# Mutating a minibinder against a DUF5675 family protein

The target is a DUF5675 family protein from Hymenobacter.

Target sequence: MTKAELELRRHAPAHGGILGELFLNGTFVCYTLERVGVAIPADVYQVLLNVSPKFRKLMPLLVGPRVPAKWGVRLHCGTKPADSDACVLVGLAQLPAQPKIYKSVEAFERLMGLLIGFEAITLTVR

Starting binder sequence: MEDEDDSKEEMKAIVEWLKRQLKRFGYSPETAKKKIKILVSRAKNPNDLRKLARIFYEALMKR

All structures and changes in binding described here come from prediction, not measurement.

## Design 1: W17F/K34R

In the starting binder, our first incumbent, W17 of helix 1 hydrogen-bonds to target E109 and rests against M112, G113 and I116. Binder K34, in helix 2, has no lasting target contact. Is predicted binding diminished in the W17F/K34R variant?

No, it is about the same, so the incumbent stays. F17 gives up the hydrogen bond but keeps the packing, and R34 makes no steady contact. Binder R50 trades its hydrogen bonds to the backbone of target I116 and F118 for one to that of L49.

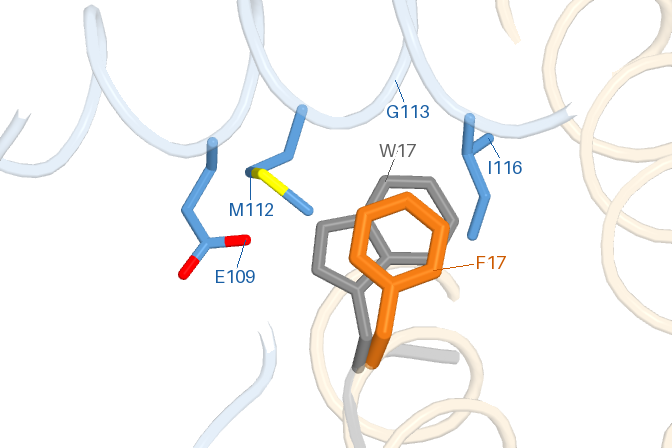
W17F beside target E109, M112, G113 and I116, with the old side chain gray, the new one orange and target residues blue. These views use one predicted model apiece and draw its polar contacts as dashes; the text follows the consensus of the predictions, so the two can differ.

## Design 2: A13D

Binder A13, in helix 1, touches target L58. Does A13D gain or lose predicted affinity compared with the incumbent?

It loses a great deal and is discarded. No reliable pose emerges, so the new contacts are unknown. A carboxylate is probably costly beside a nonpolar leucine.

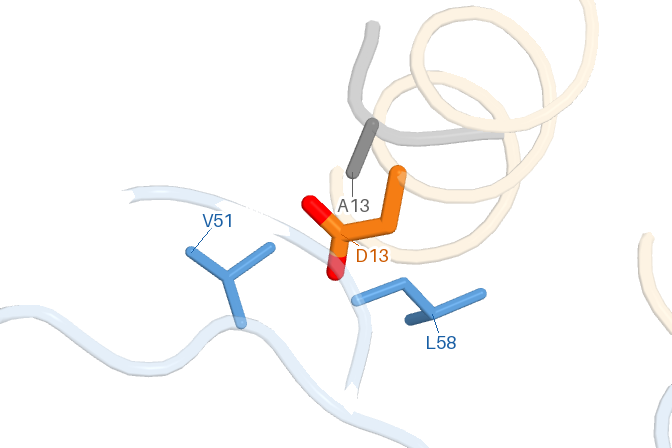
A13D with target V51 and L58.

## Design 3: Y57S

Binder Y57, in helix 3, lies against target G113. Does Y57S weaken or strengthen the modelled grip?

It weakens it, and the incumbent stands. S57 only grazes G113, and binder R50 switches partners as in design 1. Glycine leaves an open patch on the target helix, which a ring can presumably cover and serine cannot.

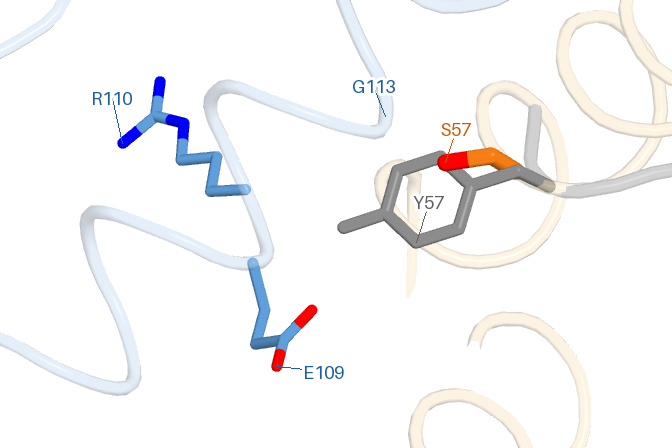
Y57S with target E109, R110 and G113.

## Design 4: Y57L

Leucine now replaces the same binder tyrosine over target G113. What is the expected affinity change for Y57L?

A large decrease, with no dependable pose, so Y57 stays. Hydrophobicity alone seems insufficient, and the flat ring may be what matters. The contacts do not explain why leucine fares worse than serine.

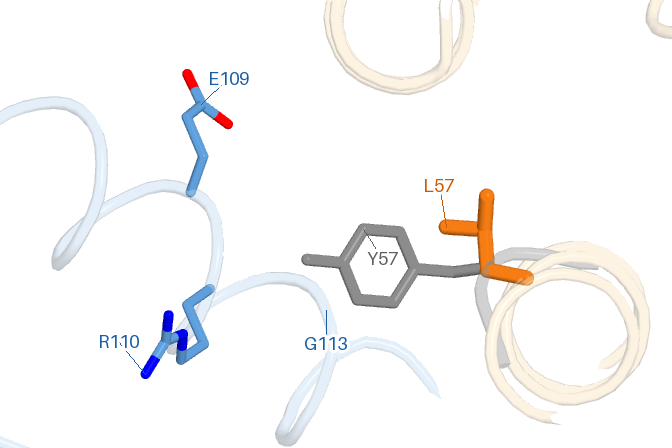
Y57L with target E109, R110 and G113.

## Design 5: E9V/R24V

In binder helix 1, E9 touches target V51 and R24 leans on target E109. Weaker or stronger in the prediction: the binder with E9V/R24V?

Weaker, and both mutations are dropped. V9 still meets V51, but V24 loses steady contact. Removing a positive charge near E109 could hurt, as could valine's poor fit to helices, but the two mutations' effects cannot be separated.

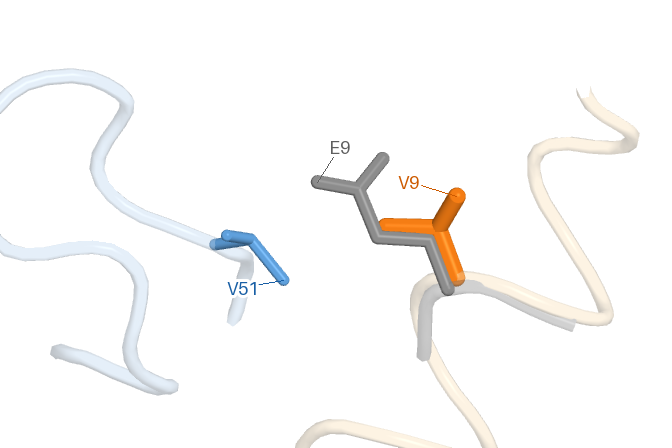
E9V with target V51.

## Design 6: Q21F

Binder Q21, in helix 1, hydrogen-bonds to target E109. Will the target be bound less tightly after Q21F, according to the prediction?

Yes, far less tightly, so Q21 remains. F21 finds no stable contact. Binder R24 gains a salt bridge to target E106 and R50 again shifts to L49. Phenylalanine cannot donate a hydrogen bond, which likely makes it a poor neighbor for E109.

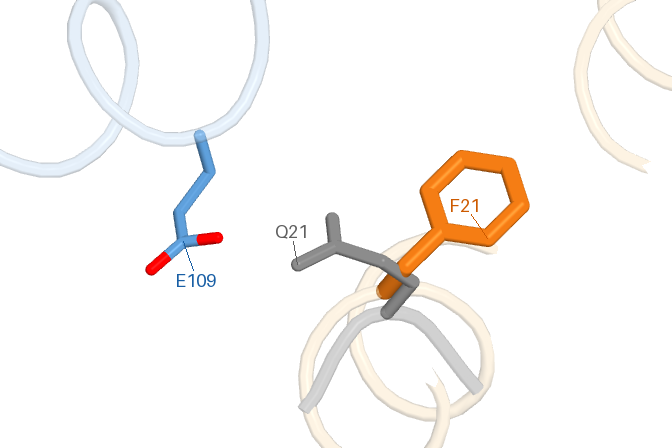
Q21F with target E109.

## Design 7: K51N

Binder K51, in helix 3, lies along target E119 and forms a salt bridge with it. Is predicted binding diminished in the K51N variant?

Yes, and the mutation is set aside. N51 merely brushes target G117, although binder Q21 gains packing against E109. Asparagine seems to lack the reach and charge to engage E119.

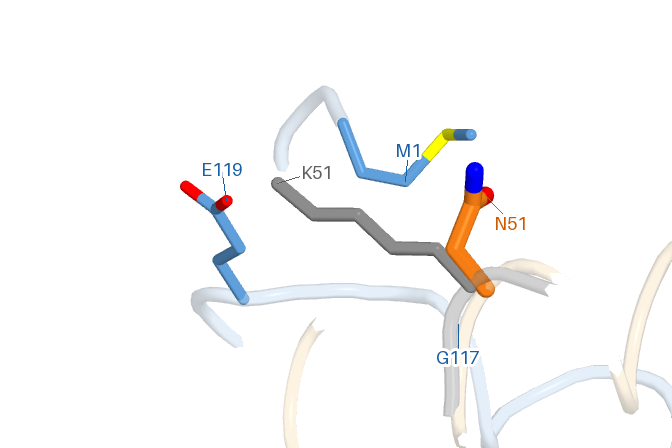
K51N with target M1, G117 and E119.

## Design 8: R54Q

Binder R54, in helix 3, rests against target I116 and G117. Does R54Q gain or lose predicted affinity?

It gains, and becomes the incumbent. Q54 keeps that packing and adds a hydrogen bond to the backbone of target L114. Helix ends often expose backbone carbonyls, and glutamine may be the right length to reach one here.

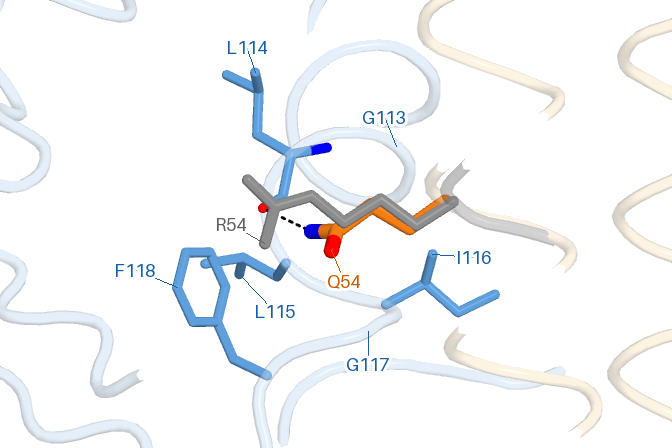
R54Q with target G113, L114, L115, I116, G117 and F118.

## Design 9: S41G

Binder S41, in helix 2, has no steady contact with the target. Does S41G weaken or strengthen the computed grip?

Neither; it is essentially unchanged, and S41 is retained. G41 makes no lasting contact either, which probably explains the tolerance.

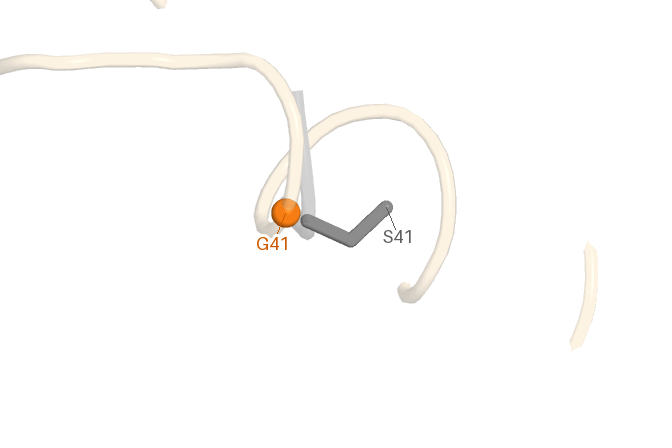
S41G, with no target residue close enough to be drawn.

## Design 10: K51D

Aspartate replaces binder K51, the salt-bridge partner of target E119. What is the expected affinity change for K51D?

A large decrease, so lysine stays. D51 loses E119 and scarcely reaches target G117. Where asparagine only removed the attraction, aspartate likely adds repulsion.

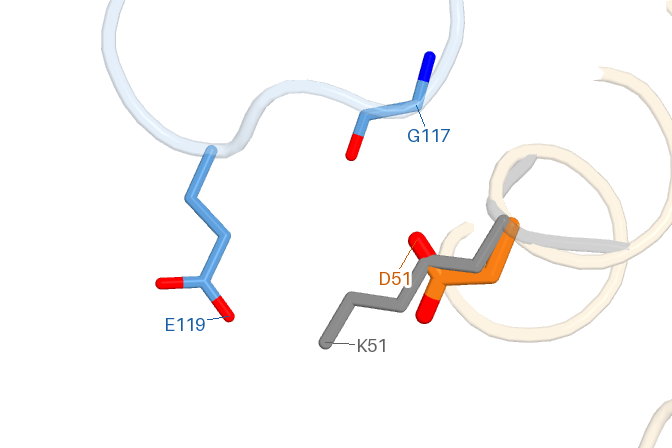
K51D with target G117 and E119.

## Design 11: W17F

Binder W17, which hydrogen-bonds to target E109 and covers M112, G113 and I116, is now mutated alone on the R54Q incumbent. Weaker or stronger in the model: the binder with W17F?

Stronger, making R54Q/W17F the incumbent. F17 keeps the packing without the hydrogen bond, while binder R20 newly nestles against target E109 and binder A53 against I116. The smaller ring may let the surfaces settle closer. Design 1 included K34R and lacked R54Q, so either difference could explain its neutral result.

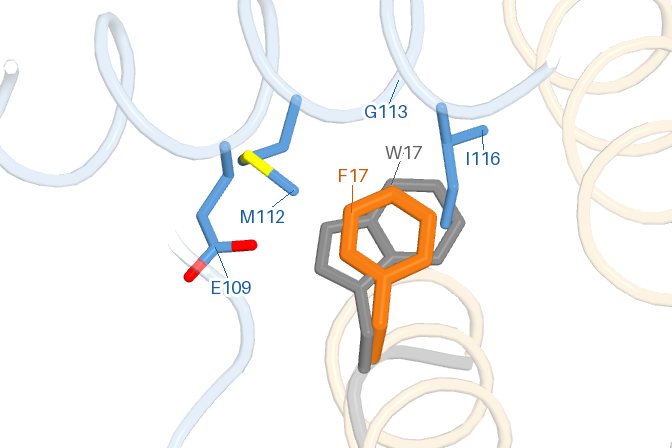
W17F with target E109, M112, G113 and I116.

## Design 12: P46A

Binder P46, at the start of helix 3, makes no persistent target contact. Is the target predicted to be bound less tightly after P46A?

No, about equally tightly, and the incumbent holds. A46 also stays off the interface, which apparently does not depend on proline's rigidity here.

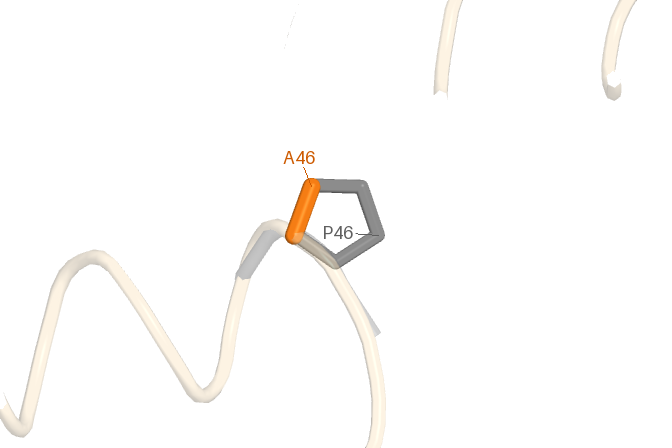
P46A, with no target residue near enough to be drawn.

## Design 13: E16D/N47L

Neither binder E16, in helix 1, nor N47, in helix 3, steadily touches the target. Is predicted binding diminished in the E16D/N47L variant?

No, it is roughly level, and the pair is not kept. D16 has no steady contact, while L47 meets target E119. Binder A13 regains target L58, and R50 returns from L49 to the I116 and F118 backbone. These contacts may be worth little, or aspartate's low helix propensity may offset them.

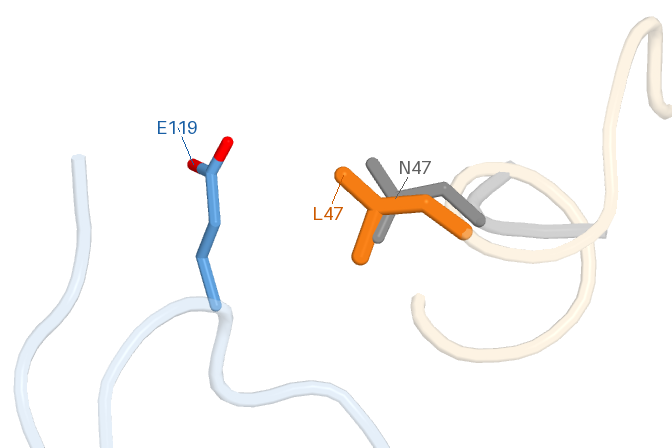
N47L with target E119.

## Design 14: N47L/M61E

In binder helix 3, N47 has no steady partner and M61 rests on target L114. Does N47L/M61E gain or lose predicted affinity?

It gains, and both mutations join the incumbent. L47 lies against target E119, and E61 exchanges the L114 contact for a salt bridge with target R110. Binder R50 again moves to the I116 and F118 backbone, and K51 adds contact with G117. Given design 13, the new charge pair is a plausible cause, but neither mutation is tested alone.

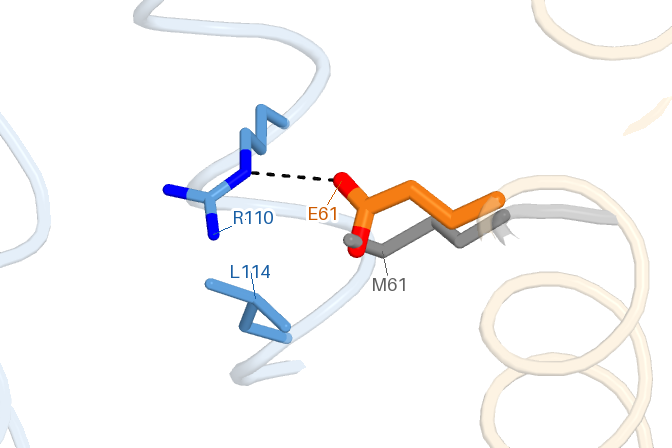
M61E with target R110 and L114.

## Design 15: Q54Y

Binder Q54 hydrogen-bonds to the backbone of target L114 and touches I116 and G117. Does Q54Y weaken or strengthen the modelled grip?

It weakens it greatly, so Q54 stays. Y54 touches target M1, L114, I116 and G117 but loses the hydrogen bond. Binder K51 loses G117, and the salt bridge from binder E61 to target R110 disappears. The rigid ring probably wedges its neighbors away from their partners.

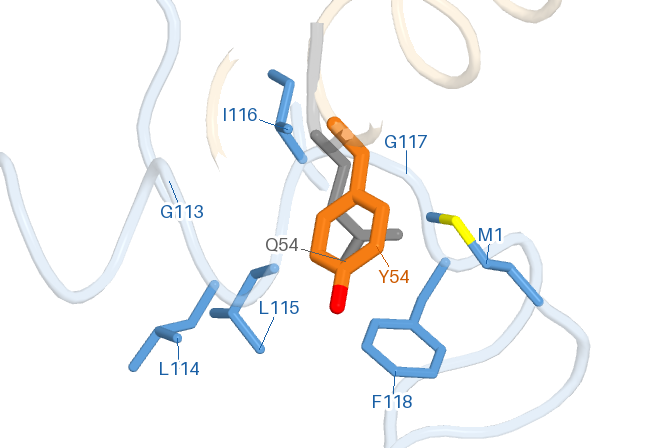
Q54Y with target M1, G113, L114, L115, I116, G117 and F118.

## Design 16: K51R

Binder K51 touches target G117 and E119, forming a salt bridge with the latter. What is the expected affinity change for K51R?

None to speak of, and K51 is kept. R51 preserves the salt bridge and the G117 contact, though not the packing against E119. Either long, positive side chain appears to serve.

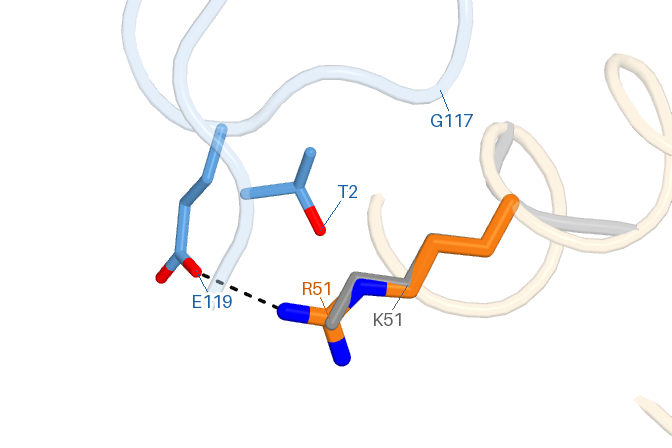
K51R with target T2, G117 and E119.

## What does this target want from a binder?

The best design is design 14, carrying W17F/N47L/R54Q/M61E. It has a confidently modelled interface and is predicted to bind far better than the starting binder.

Final binder sequence: MEDEDDSKEEMKAIVEFLKRQLKRFGYSPETAKKKIKILVSRAKNPLDLRKLAQIFYEALEKR

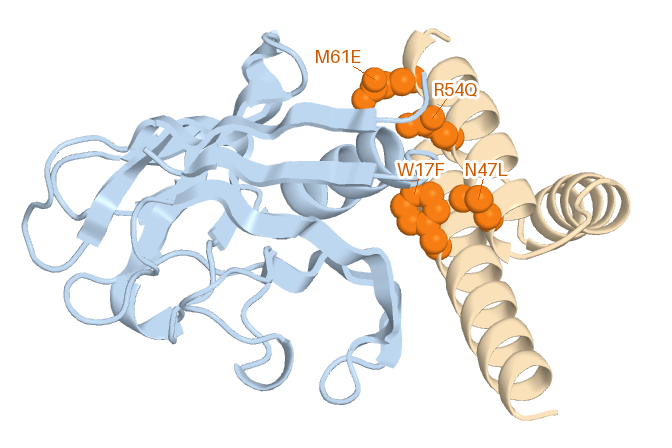
The final complex, with the target pale blue, the binder pale orange and side chains that differ from the start as orange spheres.

The predictions favor binder helices 1 and 3 gripping the target helix around E109 to I116 and the loop that follows. At the center they favor aromatic rings: F17 over target M112, G113 and I116, and Y57 over R110 and G113. Binder A53 adds nonpolar contact with I116.

Around this core, they favor matched polar groups. Binder R20, Q21 and R24 surround target E109, position 51 needs lysine or arginine for E119, and glutamine at 54 reaches the L114 backbone. Binder L47 by target E119 and E61 opposite R110 are favored as a pair. Binder R50 bonds to the I116 and F118 backbone, though its partners shift without tracking the outcome and it is never mutated.

The predictions argue against aspartate at binder position 13, phenylalanine at 21, tyrosine at 54, short neutral or acidic residues at 51, serine or leucine at 57, and the valine pair at 9 and 24. The mutations at 41 and 46, off the interface, change little.